# Interface mutations in a minibinder against the Synaptotagmin-16 C2 domain

The binder covered a β-sheet surface of the human Synaptotagmin-16 C2 domain, together with neighbouring loops. This surface mixed aromatic and aliphatic side chains with polar and charged groups, and the 71-residue minibinder met it with three helices and an N-terminal loop.

Target sequence: GAPELLVGLSYNATTGRLSVEMIKGSHFRNLAVNRAPDTYGKLFLLNSVGQEMSRCKTSIRRGQPNPVYKETFVFQVALFQLSDVTLMISVYNRRTMKRKEMIGWIALGQNSSGEEEQDHWEEMKETKGQQICRWH

Starting binder sequence: QDRPKRRFFVKADSASELFSLFLAGFSKALKRRLLEGLLTVHESEKAANGDDPDDTKYIAAVKEELAKLDQ

Folding the sequences together gives this model.
Amino acid sequence: GAPELLVGLSYNATTGRLSVEMIKGSHFRNLAVNRAPDTYGKLFLLNSVGQEMSRCKTSIRRGQPNPVYKETFVFQVALFQLSDVTLMISVYNRRTMKRKEMIGWIALGQNSSGEEEQDHWEEMKETKGQQICRWH
Amino acid sequence: QDRPKRRFFVKADSASELFSLFLAGFSKALKRRLLEGLLTVHESEKAANGDDPDDTKYIAAVKEELAKLDQ
């Protein structure tokens, strides 16, 4: 099957906290060698003009084509900004200490990279506080 | 668990394909905004981590795709 990533989103309007959980990946592959990849995710929150507000990364999951991250990252996003930010998520295979390979990427929020990404963000906004999980 | 078919998290044959394959059918304006976001994140990574040939490669690929939009 194709590589995919399970992401959980929730927003607490009382605190202004956007919680993003990198839950797990599926069918991640190493492009160069027949060996399970060592993967990690990177998350970037961008404001309405495309400037970086914050960034986070997961731990590396070694030798796992179906990694389980279960790492939650909290971003401070005021309610009036929630429709104006873009969340960029990339997944990398660490080839060596100095080399990496991007396996894929998605964008959610104002500039979503697809219909599923847009629907996920809108569902999160509509349910206020509940974690909504979707595969991408 | 049944899941919808994946479209935007795929293995591409080149860095340029990695950024362009997901954008087929999008408006020029949306493609530009997404590519500019990708440029921002990789330039931020390069600045934070110093000279990194992989971030340099990704930056070059995104700039190539942006230049195609300016045609």

All structures and changes in binding were computed predictions, not laboratory measurements. Each mutant was made from the best design so far and compared with it, and a mutation was carried forward only where stated.

## Leu30→Glu

Leu30, in the binder's second helix, rested against target Asn111. Its replacement by glutamate was predicted to be damaging. Glu30 made no lasting contact, and binder Leu18 lost touch with target Met102, although binder Arg6 gained a hydrogen bond to the backbone of target Ser113. A carboxylate probably covered this loop less well than leucine.

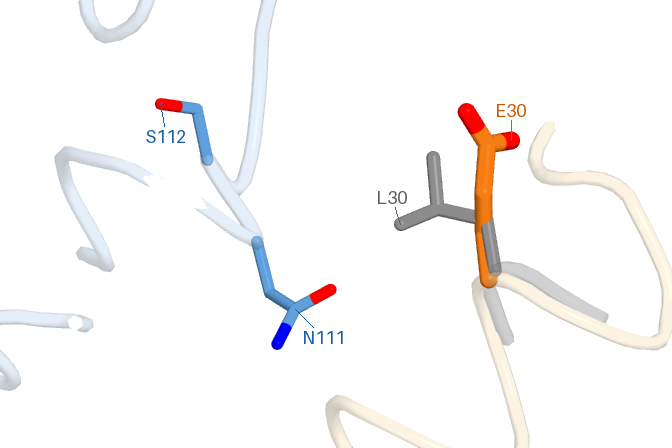
Leu30→Glu beside target Asn111 and Ser112, with the old side chain gray, the new one orange and target residues blue. The close-ups each come from a single predicted structure, whose polar contacts are dashed; the text follows the consensus of the predictions, so the two can differ.

## Arg6→Phe

Arg6, in the binder's N-terminal loop, had no consistent partner on the target. Phenylalanine here was predicted to be strongly advantageous, and the mutation was carried forward. The ring lay against target Glu4, Leu5, Phe28, Val91, Gly104, Trp105, Ile106 and His136, a largely nonpolar patch that likely suited it better than a charged group. Nearby, binder Lys5 gained a salt bridge to target Glu4 and binder Phe8 reached target Ile103, while binder Phe9 left target Pro3. The hydrogen bond from binder His42 to target Tyr92 was also lost.

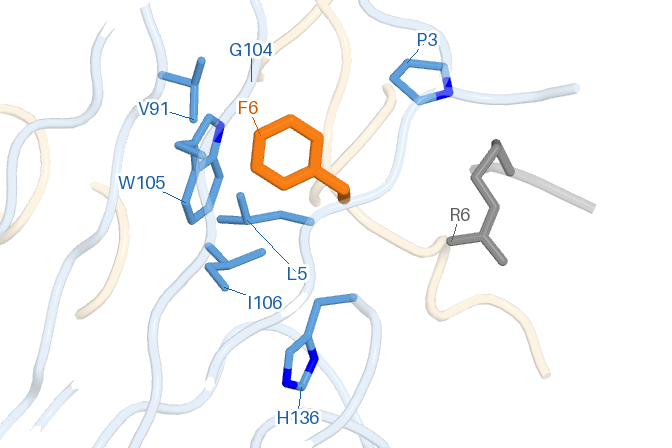
Arg6→Phe among target Leu5, Val91, Trp105, Ile106 and His136, with the old binder laid onto the new pose.

## Arg33→Glu

From the second helix, binder Arg33 lay against target Asn111 and hydrogen-bonded to it. The charge reversal was predicted to be severely damaging. The mutant could not be placed reliably on the target, so its contacts were unknown. Glutamate is shorter and lacks arginine's hydrogen-bond donors, which may have cost the binder its hold on this loop.

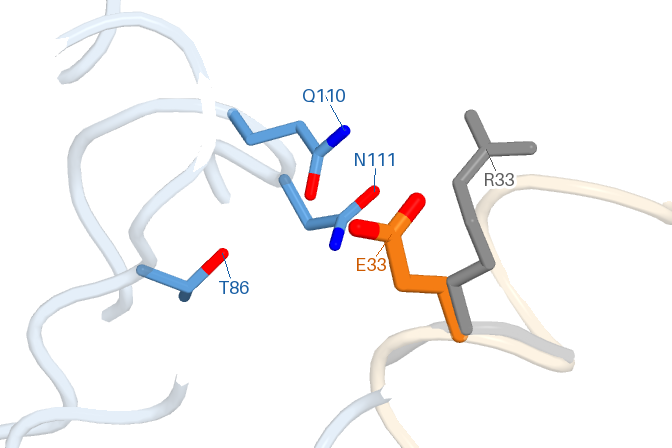
Arg33→Glu near target Thr86, Gln110 and Asn111, with the mutant laid onto the earlier design's pose.

## Lys5→Arg

Lys5, in the binder's N-terminal loop, formed a salt bridge with target Glu4. The arginine mutation was predicted to be highly damaging. Despite keeping the charge, Arg5 lost the bridge and only grazed target Ile106, Glu115, Glu116, Glu117 and His136. Positive charge alone appeared insufficient, and the broader guanidinium group may have altered how the loop lay.

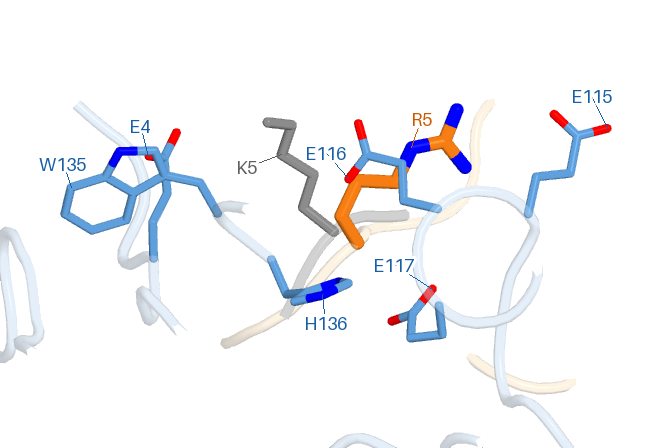
Lys5→Arg with target Glu4, Glu115, Glu116, Glu117 and His136.

## Phe9→Gly

Binder Phe9, further along the same loop, touched target Met102 and shared a backbone hydrogen bond with target Ile103. Removing its side chain was predicted to be damaging. Gly9 only brushed target Pro3, Arg29, Leu31 and Ile103, and the binder's Lys5 salt bridge disappeared, though its His42 regained the bond to target Tyr92. Glycine probably gave up nonpolar contact and loosened the backbone.

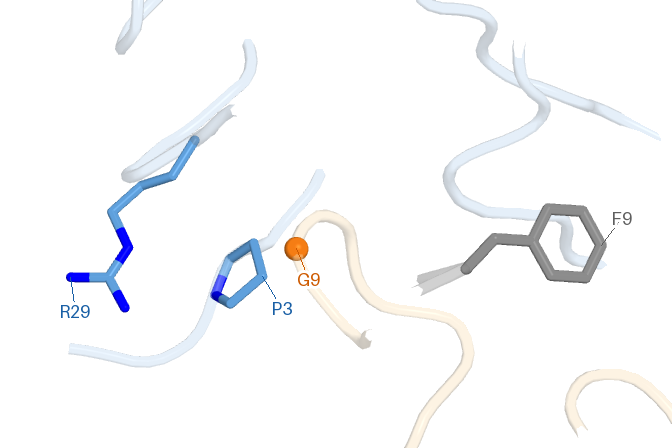
Phe9→Gly near target Pro3 and Arg29, with the old binder laid onto the new pose.

## Val41→Leu

Val41, in the binder's second helix, sat against target Phe44 and Met88. Lengthening it to leucine was predicted to be strongly damaging. Leu41 kept only the Phe44 contact, binder Glu45 lost its own contact with that ring, and the binder's Lys5 salt bridge broke. The space seemed to suit a compact side chain, with leucine perhaps shifting the helix.

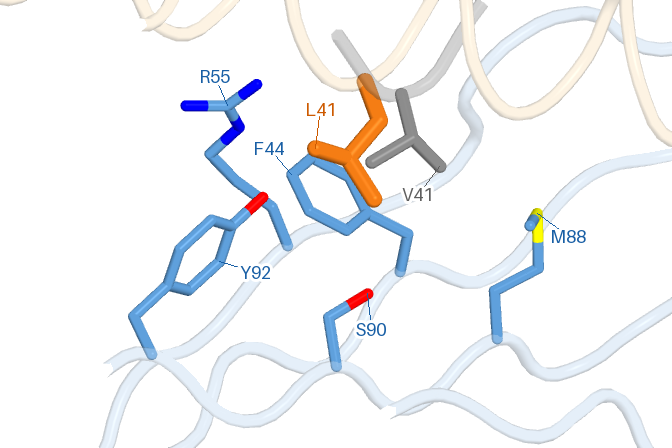
Val41→Leu facing target Phe44, Arg55, Met88 and Tyr92.

## Arg3→Gly

Near the binder's N-terminus, Arg3 lay along target Glu115 and formed a salt bridge with it. Glycine at this position was predicted to be damaging. Gly3 held no persistent contact, and binder Lys5 parted from target Glu4. Arginine had probably helped tether the loop to the target's acidic helix.

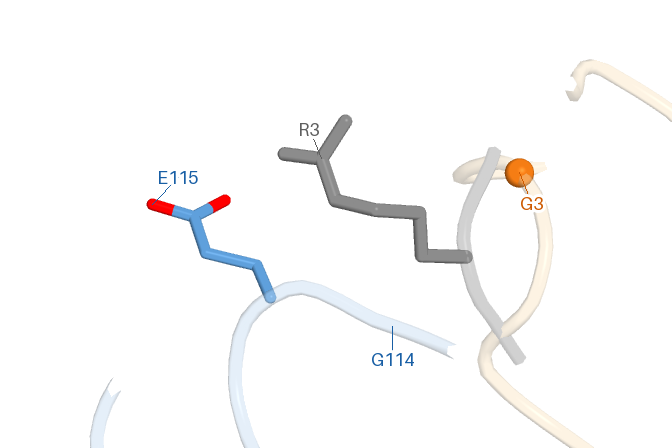
Arg3→Gly beside target Gly114 and Glu115.

## Ser44→Ala

Binder Ser44, in the second helix, hydrogen-bonded to target Glu52 and Arg55 through its hydroxyl, and to Arg55 through its backbone. The change to alanine was predicted to be severely damaging. Only the backbone bond survived, and no other contacts changed. This pointed to the hydroxyl, which can both donate and accept hydrogen bonds, as a good match for the oppositely charged pair.

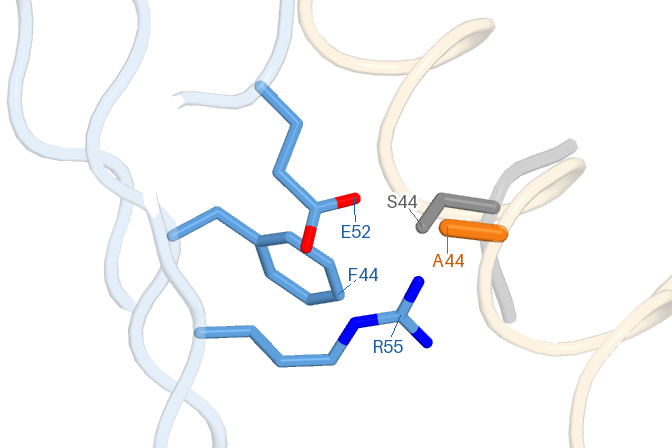
Ser44→Ala with target Phe44, Glu52 and Arg55.

## Phe8→Trp

In the N-terminal loop, binder Phe8 contacted target Pro3 and Ile103. Tryptophan was predicted to be highly damaging here. Yet Trp8 reached target Pro3, Leu5, Phe28, Val91 and Gly104, and hydrogen-bonded to the backbone of target His136. These added contacts did not explain the result, although the larger ring may have competed with binder Phe6 for the same patch.

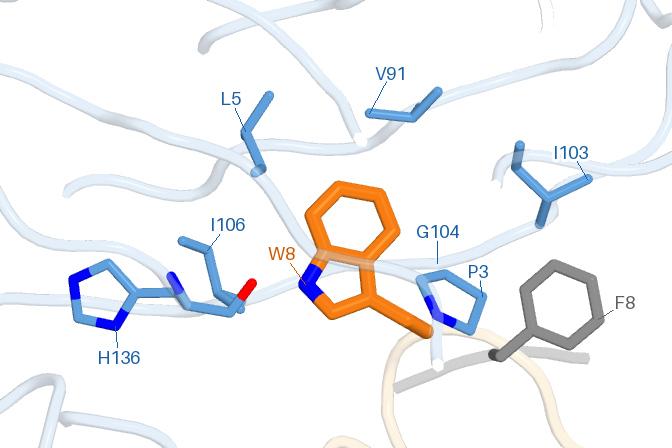
Phe8→Trp among target Pro3, Leu5, Val91, Ile103 and His136.

## Asp54→Pro

Asp54, early in the binder's third helix, nestled against target Arg99 and Lys100, forming a salt bridge with the former and a hydrogen bond to the backbone of the latter. The proline substitution was predicted to be severely damaging. No dependable arrangement of the complex emerged. Proline's side chain can make neither polar interaction, and its ring may also have distorted the local backbone.

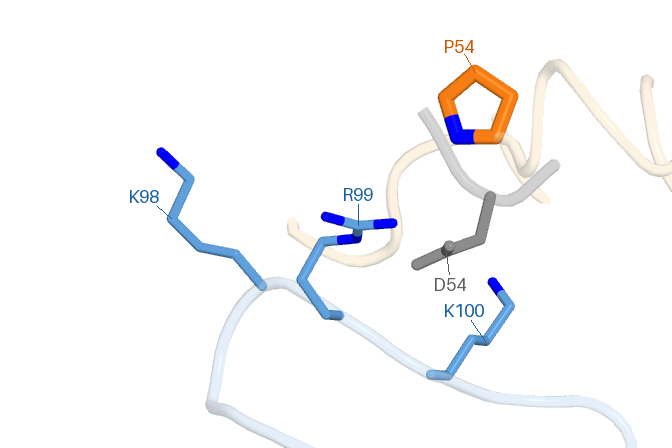
Asp54→Pro near target Lys98, Arg99 and Lys100, with the mutant laid onto the earlier design's pose.

## Leu34→Phe

Binder Leu34 extended from the second helix to target Asn111 and Ser113. Exchanging it for phenylalanine was predicted to be strongly damaging. The binder's position became too uncertain for contacts to be assigned. One possible reason was that the rigid ring did not fit between the helix and the target loop.

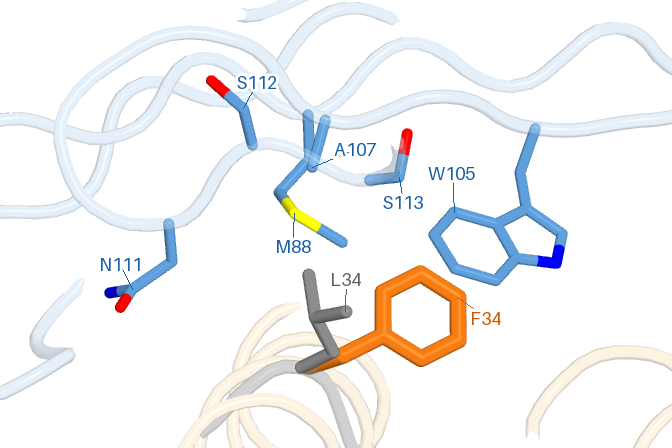
Leu34→Phe with target Met88, Trp105, Asn111 and Ser113, the mutant laid onto the earlier design's pose.

## Gly37→Asn

Gly37, in the binder's second helix, made only glancing contact with target Leu46 and Met88. Introducing asparagine was predicted to be damaging. Asn37 pressed against both residues, but gained no hydrogen bond. Shielding a polar amide from water against these nonpolar side chains likely cost more than the closer contact returned.

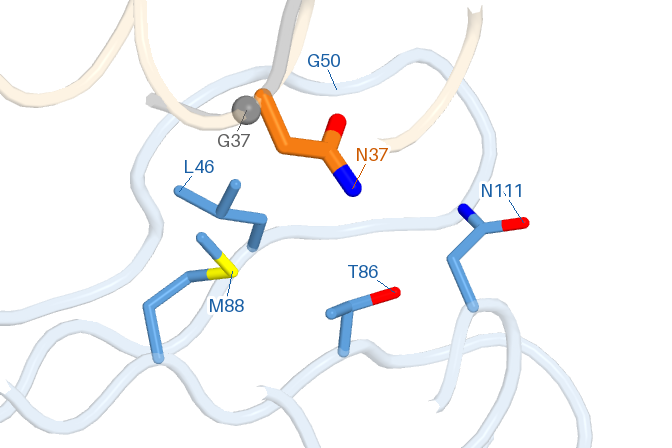
Gly37→Asn facing target Leu46, Gly50, Thr86 and Met88.

## Phe9→Trp

Binder Phe9, with its contact to target Met102 and backbone bond to target Ile103, was changed to tryptophan. This mutation was predicted to be damaging. Trp9 kept the backbone bond but settled against target Leu31 and Ile103, while binder Leu34 lost target Ser113. Glycine and tryptophan both gave up the Met102 contact, suggesting that phenylalanine's size suited this arrangement of the loop.

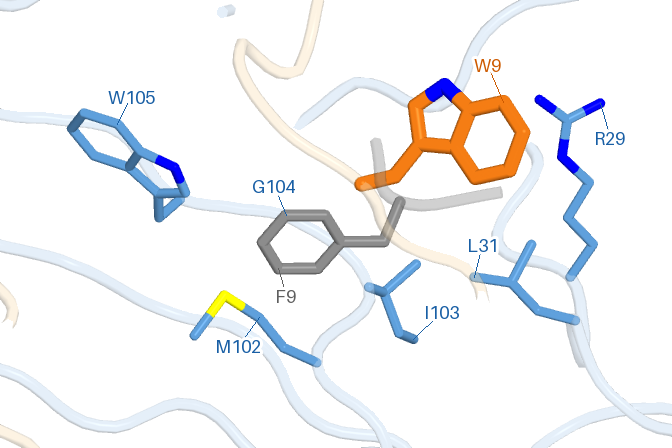
Phe9→Trp near target Leu31, Met102 and Ile103.

## Arg33→Lys

Binder Arg33, the second-helix residue hydrogen-bonded to target Asn111, was replaced with lysine. The exchange was predicted to be damaging. Lys33 still touched Asn111 but no longer bonded to it. Elsewhere, binder His42 regained its bond to target Tyr92 and binder Lys5 lost its salt bridge. Together with the glutamate mutant, this suggested that arginine's reach and hydrogen bonding mattered beyond its charge.

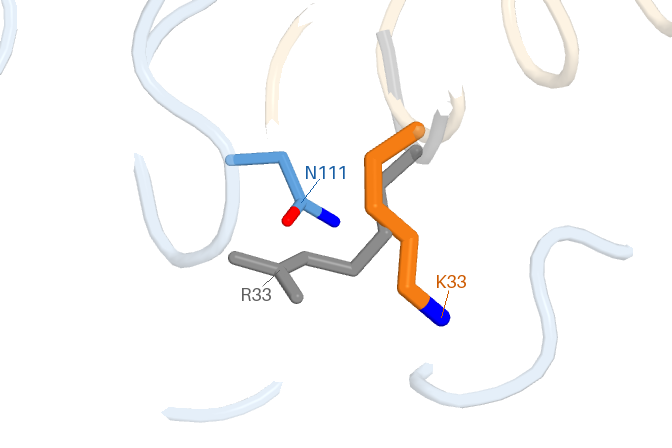
Arg33→Lys beside target Asn111.

## Phe22→Gln

Phe22, in the binder's first helix, had touched target Trp105 in the starting design but had no stable contact in the best design so far. Glutamine was predicted to be strongly advantageous and was carried forward alongside Phe6. Gln22 lay against Trp105 and hydrogen-bonded to it, probably benefiting from an indole NH that phenylalanine could not pair with in this way.

The N-terminal loop also adjusted, which may have contributed. Binder Arg3 gained contact with target Ser112 and hydrogen bonds to the backbones of target Gln110 and Ser112. Binder Lys5 lost its salt bridge, and binder Phe6 left target Leu5 and Val91.

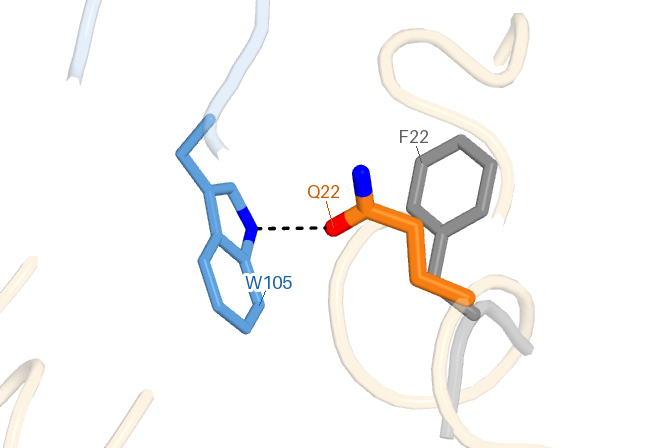
Phe22→Gln beside target Trp105.

## Gln22→Met

The binder's new Gln22, hydrogen-bonded to target Trp105, was changed to the similarly sized methionine. The mutation was predicted to be highly damaging. Met22 touched target Gly104 and Trp105, and binder Leu23 also reached Trp105, but the hydrogen bond was gone, as were the links from binder Arg3 to target Gln110 and Ser112. With both nonpolar residues ranking well below glutamine, the amide seemed to be the useful feature.

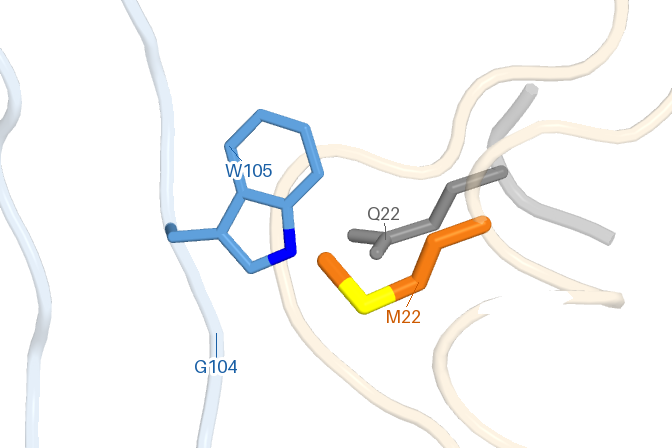
Gln22→Met with target Gly104 and Trp105.

## Pro53→Trp

Pro53 began the binder's third helix and leaned on target Arg99. Tryptophan in its place was predicted to be severely damaging. Trp53 lay against target Lys100 instead, and binder Asp54 lost its packing there. The bulky ring may have crowded Asp54 or unsettled the start of the helix. New contacts from binder Leu23 to target Trp105 and binder His42 to target Met102 apparently did not compensate.

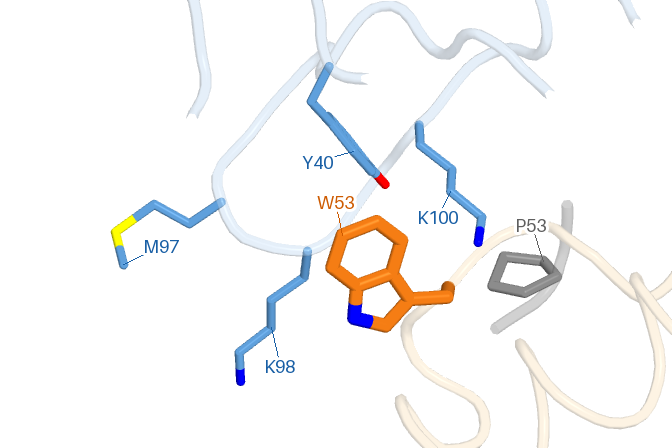
Pro53→Trp near target Tyr40, Met97, Lys98 and Lys100, with the old binder laid onto the new pose.

## Lys5→Ser

In the best design so far, binder Lys5 only skimmed target Glu115. Shortening it to serine was predicted to be strongly damaging. Ser5 made faint contact with target His136, and binder Arg3 lost its links to target Gln110 and Ser112, although binder Leu23 and Leu30 reached target Trp105 and Asn111, respectively. Lysine's own contacts did not account for the result. As with the arginine mutant, an indirect effect on the loop's path was plausible.

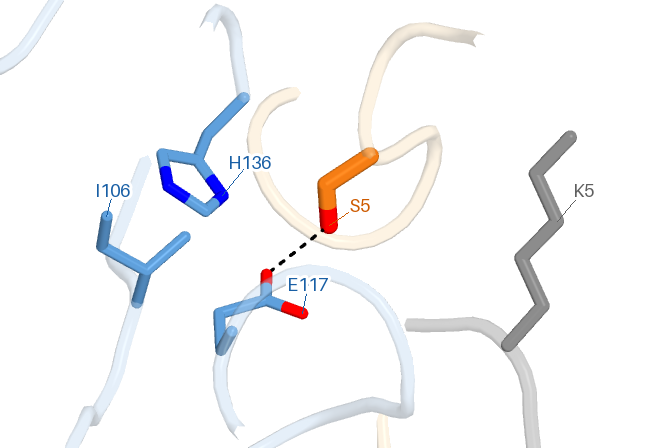
Lys5→Ser near target Ile106, Glu117 and His136, with the old binder laid onto the new pose.

## The best design overall: Arg6→Phe + Phe22→Gln

The highest-ranked design carried Arg6→Phe + Phe22→Gln. The pair was predicted to be strongly advantageous relative to the start, and the interface was modelled with confidence.

Final binder sequence: QDRPKFRFFVKADSASELFSLQLAGFSKALKRRLLEGLLTVHESEKAANGDDPDDTKYIAAVKEELAKLDQ

In this complex, binder Phe6 lay against target Trp105, Ile106, Ser113 and Glu117. Binder Phe8 occupied the patch around target Leu5, Phe28, Val91 and Ile103 and formed a backbone hydrogen bond with target Trp105, while binder Phe9 touched target Pro3 and Leu31.

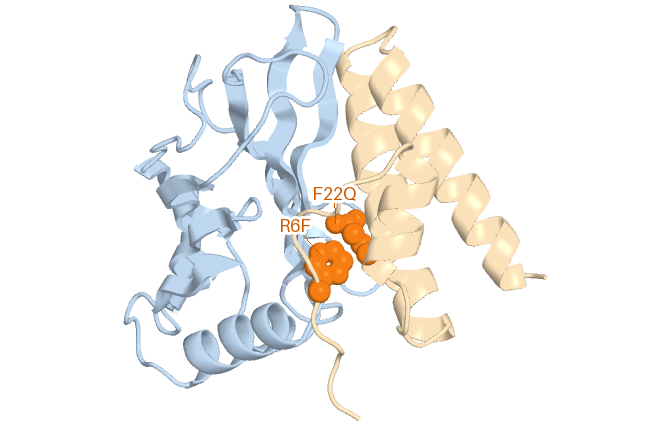
The final complex, with the target pale blue, the binder pale orange and the side chains of binder Phe6 and Gln22 as orange spheres.

## What the target wants from a binder

The predictions favored closely sized nonpolar side chains over the target's sheet: phenylalanines at binder positions 6, 8 and 9, leucine at 34 beside target Trp105, and compact valine at 41 against target Phe44 and Met88. Glycine at 37 and proline at 53 also outranked their tested replacements, as did lysine at 5, for less clear reasons.

Around these, the predictions favored specific polar partners. On the binder, Gln22 offered an amide to target Trp105, Arg33 a guanidinium to target Asn111, and Ser44 a hydroxyl to target Glu52 and Arg55. Binder Asp54 matched the basic target Arg99 and Lys100, and binder Arg3 engaged the target backbone at Gln110 and Ser112. Other binder residues, including Leu38, Glu45, Asp55 and Tyr58, made modelled contacts but were not varied.

The changes to avoid, according to these predictions, were enlarging side chains that already fitted, removing hydrogen-bonding groups from these polar sites, and placing an unpaired amide against nonpolar surface. Neither a conserved charge nor a wider set of contacts was enough to preserve predicted binding.